Scientist: The target is ABC-three component system middle component 6, from Vibrio.

Target sequence: MIINNVQSPTLSLYYIGANIISLIKGHQFNSICPTLLFHEYCKKFNIISYSYFVNGLDWLYITQTIDINDHGDLLLCNL

Starting minibinder: MDEEEIKKRLKKFYKKMGIFDGTSDEEVDKQADETLKRLKEQAKKLKEVKKEHPELVEIFKKYLKISPDDAKDPVEAFKKFRKKL

Computed backbone of the complex, before any changes:
Amino acid sequence: MIINNVQSPTLSLYYIGANIISLIKGHQFNSICPTLLFHEYCKKFNIISYSYFVNGLDWLYITQTIDINDHGDLLLCNL
Amino acid sequence: MDEEEIKKRLKKFYKKMGIFDGTSDEEVDKQADETLKRLKEQAKKLKEVKKEHPELVEIFKKYLKISPDDAKDPVEAFKKFRKKL
């Protein structure tokens, strides 16, 4: 389904990305694997497709907000 | 940075996450293209995002960085978004 500019706020890349940042920052070791982060996201905020979640990660990555280490865990680049 | 370079970085990101192991290069390209499309659409809606989701503005002000390797649309659009905050 093509979605216009008025989509549910919880499906916005900005909303998803902001919540991802909050979850990573709150995680005890400041890094977390993508699969666990997705499960934590859906538990804390709202259920979204994995595709939308990955899109959130993608824009955080290309804007240099997050990185991924050699173990496949996501971490915040700078605070 | 142009869109082709962004796609290369996204594909490297996908490999490190392991989320597309066993997936064709064509499908990985489609995922990268969809991300670029969504970033462009979100950048065009900057006024609406600021109006509809003011709480996001404060979070992004705090955590966002300017990329030293500027790309055309997704990164450039996001930079404009940050400047408008």

All structures and outcomes here are computed predictions about the interface, not measurements.

What happens with L to W at position 10 and F to W at position 13 of the binder?

Colleague: This variant is expected to be a weaker binder. In the template, our best design so far, L10 lies against target D58 and I62, and F13 against target L57, Y61, I68 and L74. The variant cannot be placed reliably; the tryptophans may be too bulky.

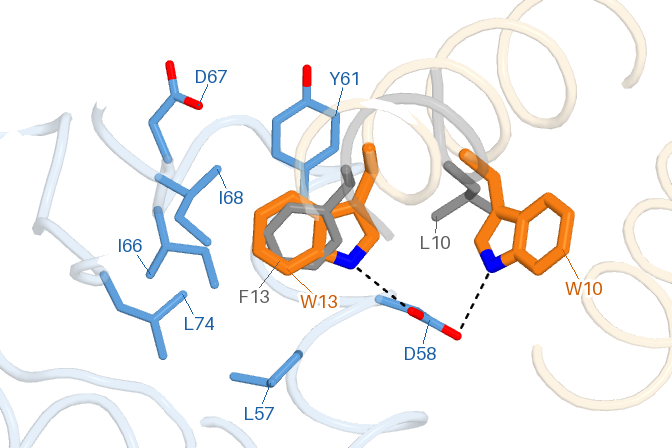
Changes at positions 10 and 13 near target D58 and Y61, with old side chains gray, new ones orange and target residues blue. Here and below, any dashes link polar atoms that lie close in one sampled model; a bond that most other predictions lack is treated as absent in the text.

Scientist: And F to H at position 13 alone?

Colleague: Weaker binding is predicted, again without a dependable pose. Polar histidine probably suits that largely hydrophobic target patch poorly.

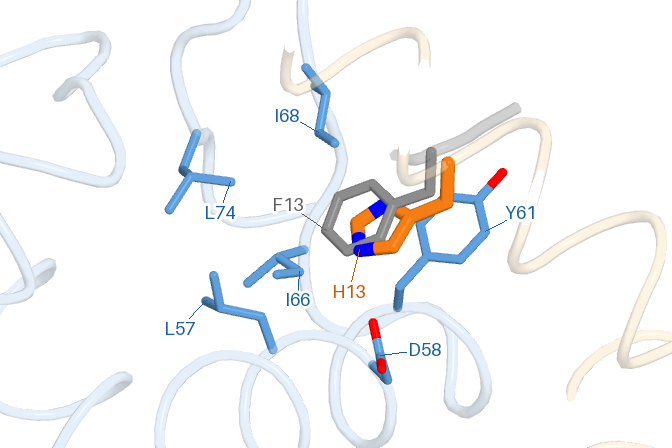
F to H at position 13, near target L57, Y61 and I68.

Scientist: F to Y at position 13, with Y to M at position 14?

Colleague: Expect a much weaker binder, with no trustworthy placement. Tyrosine brings a hydroxyl to the hydrophobic patch, while methionine cannot reproduce binder Y14's hydrogen bond to target D58. Either could be responsible.

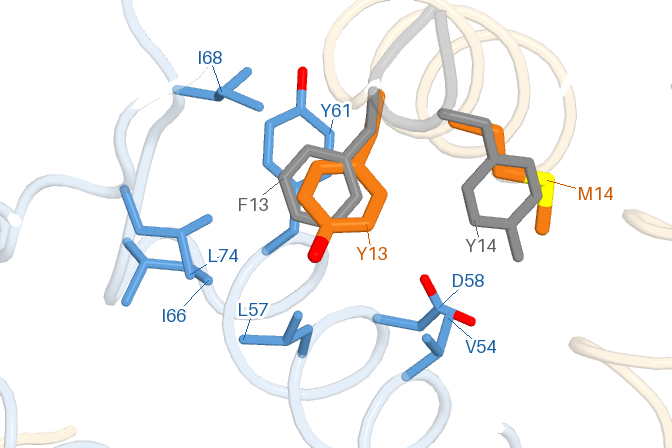
Changes at positions 13 and 14, near target D58 and Y61.

Scientist: L to F at position 10, with H to L at position 53?

Colleague: Predicted binding is far weaker. Binder L10's fit against target D58 and I62 and binder H53's contact with target P9 are both at stake, but the pose is too uncertain to separate them.

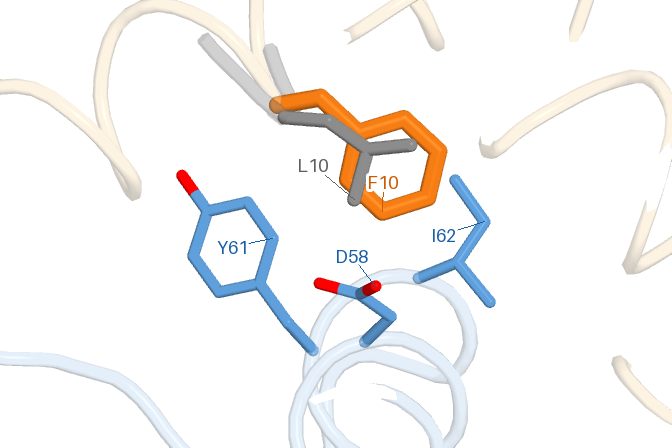
L to F at position 10, near target D58 and I62.

Scientist: K to M at position 50?

Colleague: This is expected to be a stronger binder, and becomes the template. Neither side chain touches the target consistently. Binder I59 gains target I21 and binder H53 leaves target P9, but the contacts don't clearly explain the improvement.

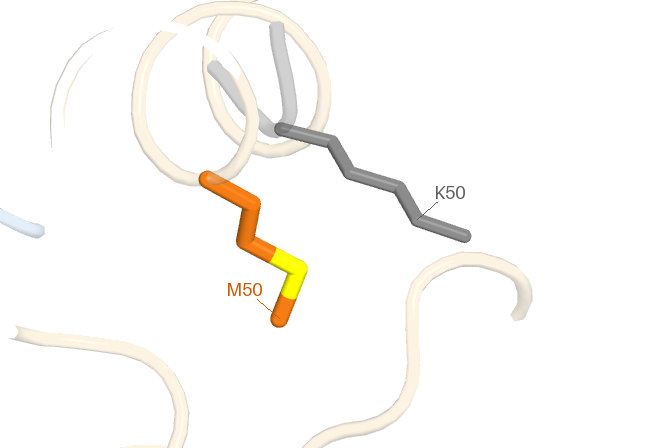
K to M at position 50, with no target residue close enough to draw.

Scientist: F to M at position 81, and L to Y at position 85?

Colleague: The prediction is a weaker binder. Methionine keeps the contact with target T63, but tyrosine only grazes target Q64, where leucine rested. Binder Y14 and T35 also lose hydrogen bonds to target D58 and N55, respectively.

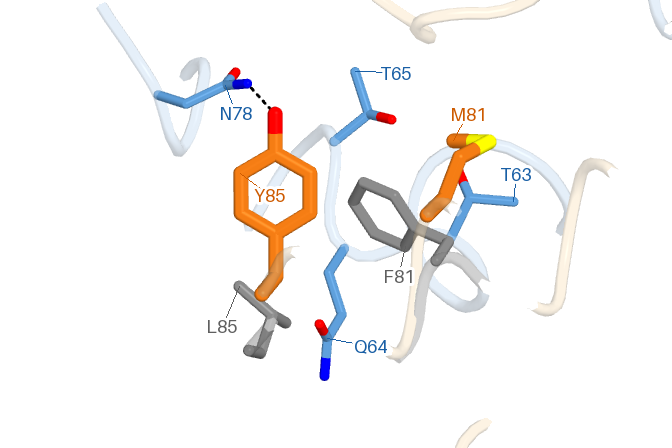
Changes at positions 81 and 85 near target T63 and Q64, with the old binder overlaid on the new pose.

Scientist: E to H at position 52, with F to E at position 60?

Colleague: A far weaker binder is expected, with no reliable pose. Binder E52 only brushed target P9, whereas binder F60 lay against target Y14. Replacing that ring with a charge is the likelier culprit.

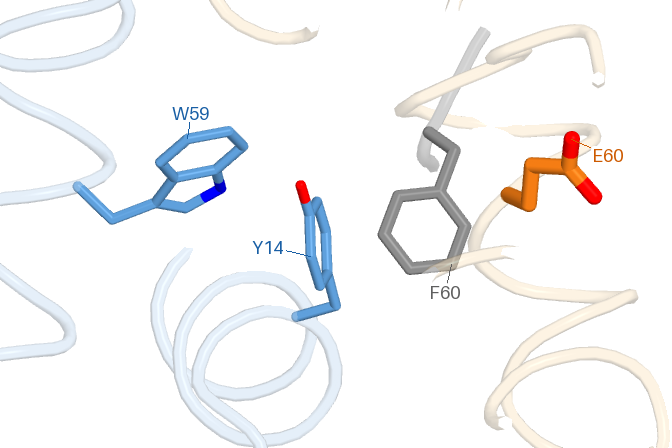
F to E at position 60, near target Y14 and W59.

Scientist: L to Y at position 10, and L to F at position 39?

Colleague: Together they weaken predicted binding. Binder Y10 still meets target D58 and I62, and binder F39 adds target I62 to L13 and W59. The contacts offer no explanation, though larger rings need not fit better.

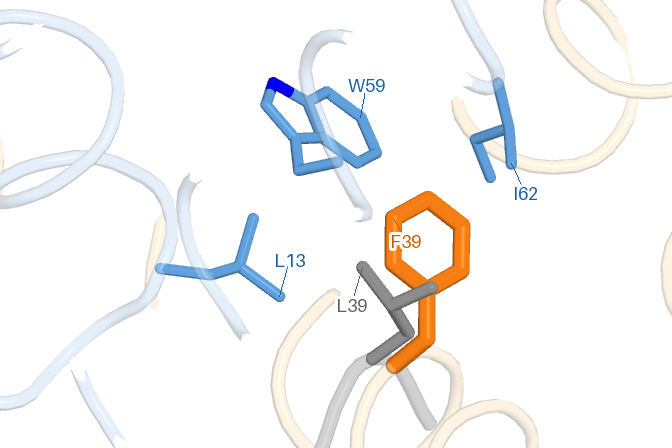
L to F at position 39, near target L13, W59 and I62.

Scientist: F to M at position 60?

Colleague: It is expected to bind more weakly. Methionine still touches target Y14, but binder T35 loses its hydrogen bond to target D58, and binder R38 leaves target L13 and Y52. A rigid ring may seat the binder better.

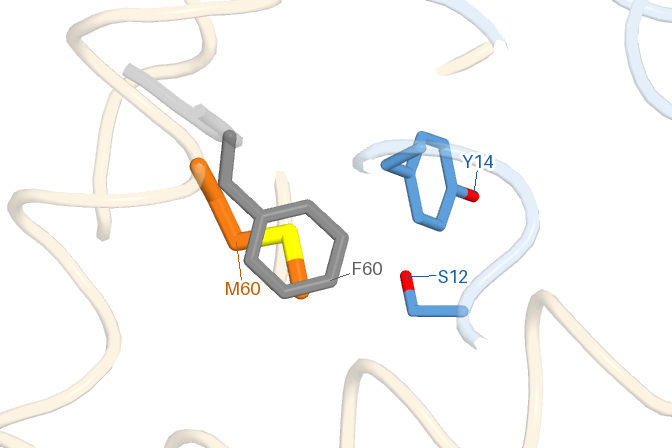
F to M at position 60 near target Y14, with the old binder overlaid on the new pose.

Scientist: Y to F at position 14, with R to A at position 38?

Colleague: This also comes out as a weaker predicted binder. Without its hydroxyl, binder residue 14 cannot hydrogen-bond to target D58. Alanine gives up arginine's hydrogen bond to target N55 and its contact with target L13 and Y52. Both losses plausibly matter.

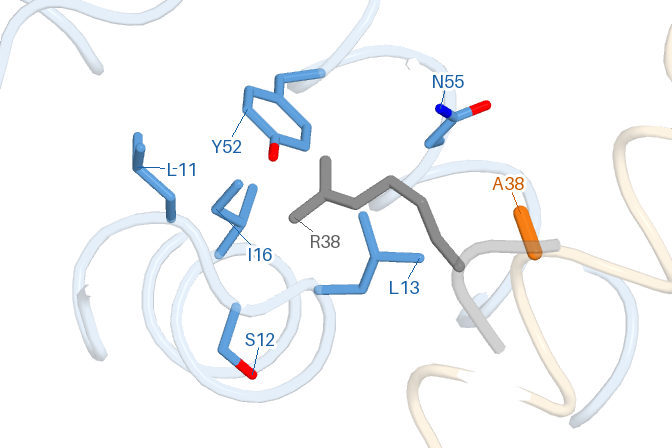
R to A at position 38, near target L13, Y52 and N55.

Scientist: I to L at position 59, and Y to F at position 63?

Colleague: Expected binding is much weaker, and the pose shifts. Binder residue 59 loses target A18 and I21, while residue 63 trades target I21, K25 and L76 for S22. Even these conservative changes seem to unseat the third helix.

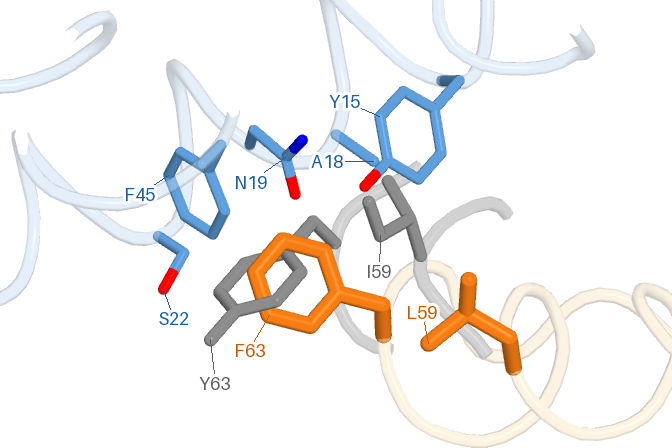
Changes at positions 59 and 63 near target A18 and S22, with the old binder overlaid on the new pose.

Scientist: R to K at position 38, with L to R at position 64?

Colleague: That should be a far weaker binder, by prediction, and its placement is uncertain. Lysine may miss arginine's bond to target N55, and position 64 now brings a charge where leucine nestled against target I21, W59 and T65.

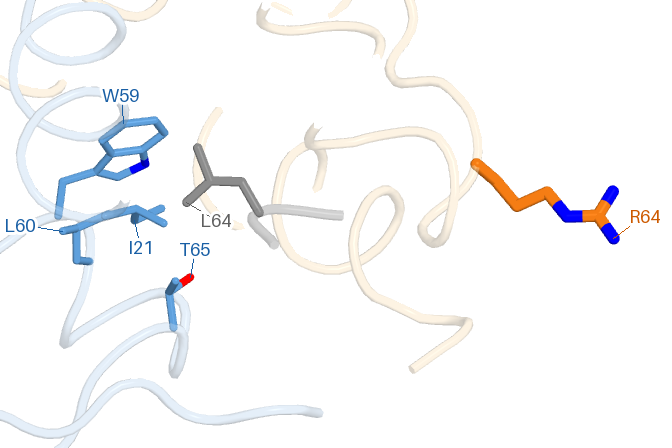
L to R at position 64 near target I21 and W59, with the variant overlaid on the earlier pose.

Scientist: L to N at position 46?

Colleague: A weaker binder is predicted. Asparagine stays against target Y14 and adds a hydrogen bond to its backbone, but binder T35 loses its bonds to target N55 and D58. The new bond apparently doesn't compensate.

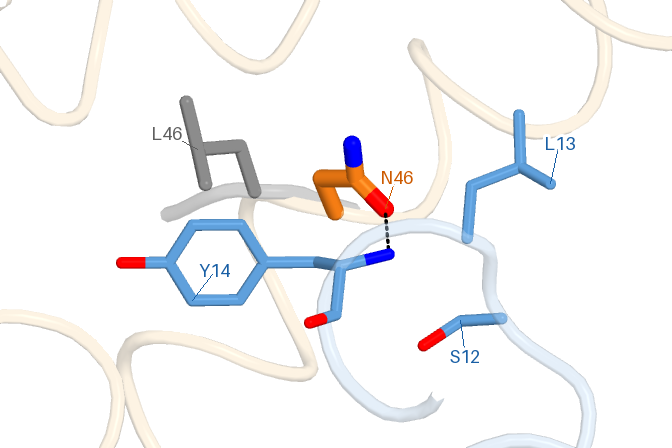
L to N at position 46, near target Y14.

Scientist: I to A at position 59, and Y to H at position 63?

Colleague: The pair is expected to bind far more weakly. Alanine loses target A18 and I21, and histidine ends up against target Y15 in a shifted pose. This again suggests the original side chains help position that helix.

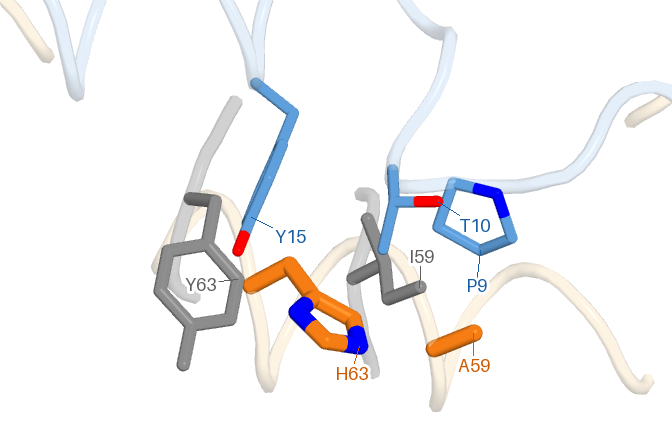
Changes at positions 59 and 63 near target Y15, with the old binder overlaid on the new pose.

Scientist: R to K at position 9, with F to L at position 13?

Colleague: We get a stronger predicted binder, and a new template. Lysine lies along target Y61 and I62, where arginine only skimmed Y61. Leucine keeps target Y61 and I68 but loses L57 and L74. A compact hydrophobic residue may suffice there, though neither change is isolated.

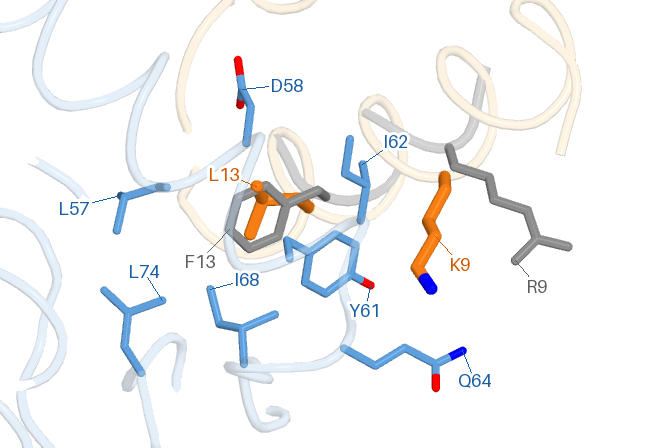
Changes at positions 9 and 13, near target Y61, I62 and I68.

Scientist: L to F at position 39 by itself?

Colleague: Binding is expected to weaken. Phenylalanine gains target I62 but loses target Y14, including a backbone hydrogen bond. Leucine's shape seems to fit better beside target L13 and W59.

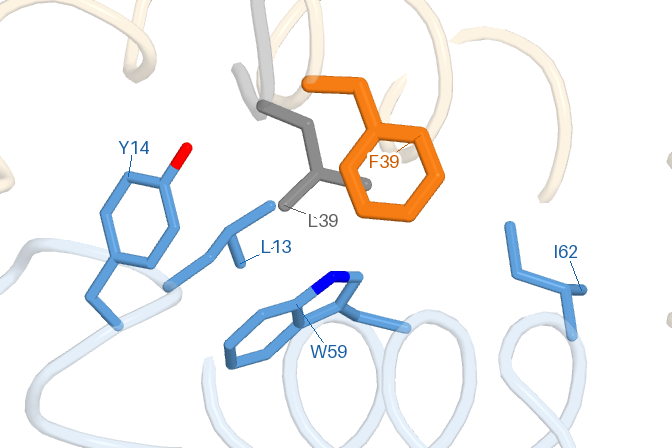
L to F at position 39, near target Y14, W59 and I62.

Scientist: T to V at position 35, with Q to N at position 42?

Colleague: This variant is expected to be a stronger binder and is carried forward. Valine gives up threonine's hydrogen bonds to target N55 and D58, but touches both and gains target W59, perhaps favoring its nonpolar surface. Asparagine preserves glutamine's contacts with target S12, Y14 and the L13 backbone. The credit can't be divided.

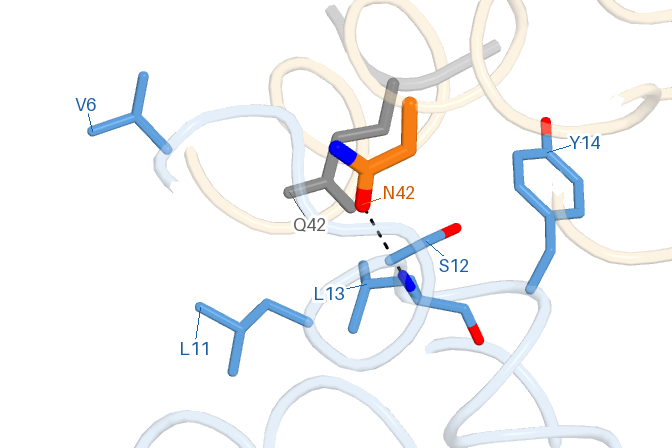
Q to N at position 42, near target S12, L13 and Y14.

Scientist: On this template, L to F at position 39 with L to N at position 46?

Colleague: The prediction is a much weaker binder. The pose shifts, binder F39 loses target Y14 while gaining D58 and I62, and binder V35 leaves target N55 and W59. Binder N46 still touches target Y14.

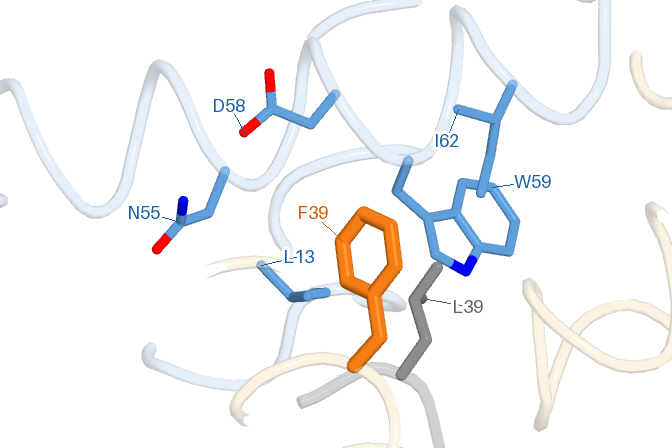
L to F at position 39 near target W59 and I62, with the old binder overlaid on the new pose.

Scientist: And only L to N at position 46?

Colleague: That too is expected to bind far more weakly. Asparagine hydrogen-bonds to target S12 and the Y14 backbone, yet the pose moves and binder V35 again leaves target N55 and W59. Satisfying this polar side chain may pull the binder out of register.

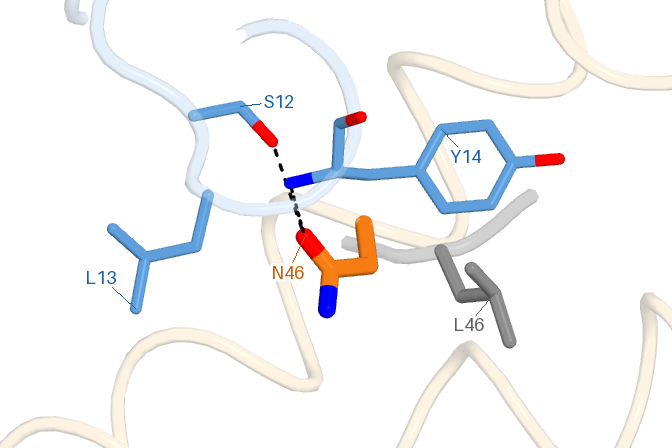
L to N at position 46 near target S12 and Y14, with the old binder overlaid on the new pose.

Scientist: Which design is best overall?

Colleague: The template carrying K9, L13, V35, N42 and M50. It is expected to be a much stronger binder than the start, with a confidently predicted interface.

Final sequence: MDEEEIKKKLKKLYKKMGIFDGTSDEEVDKQADEVLKRLKENAKKLKEVMKEHPELVEIFKKYLKISPDDAKDPVEAFKKFRKKL

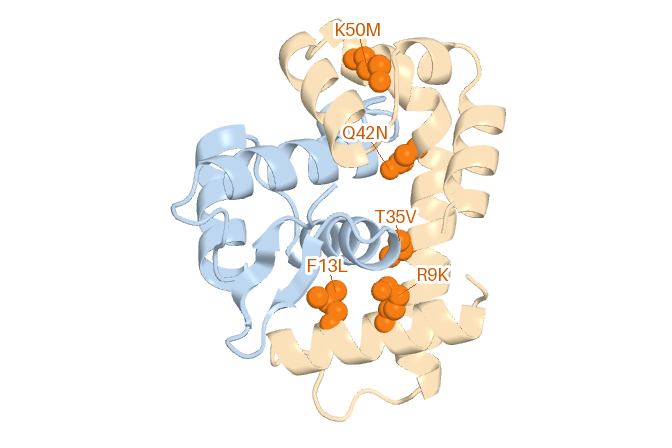
The final complex, with the target pale blue, the binder pale orange and changed side chains as orange spheres.

Scientist: What does this target want from a binder?

Colleague: The predictions favor well-fitted hydrophobic side chains with a few polar anchors. On the binder's first helix, K9, L10 and L13 cover target Y61, I62 and I68, while Y14 offers a hydroxyl to target D58. On the second, V35, L39 and L46 supply nonpolar surface around target W59 and Y14, with R38 bonding to target N55 and N42 to the target L13 backbone. The third favors branched I59 and L64 and aromatic F60 and Y63 along the target's Y14 to K25 stretch. Binder M50 helps without steady contact.

The predictions argue against phenylalanine at binder position 39, methionine at 60 and polar replacements such as histidine at 13 or asparagine at 46. Rings at 10 and charges at 60 or 64 also look unfavorable, though they appear only in paired changes. An extra hydrogen bond is not favored when the surrounding fit suffers.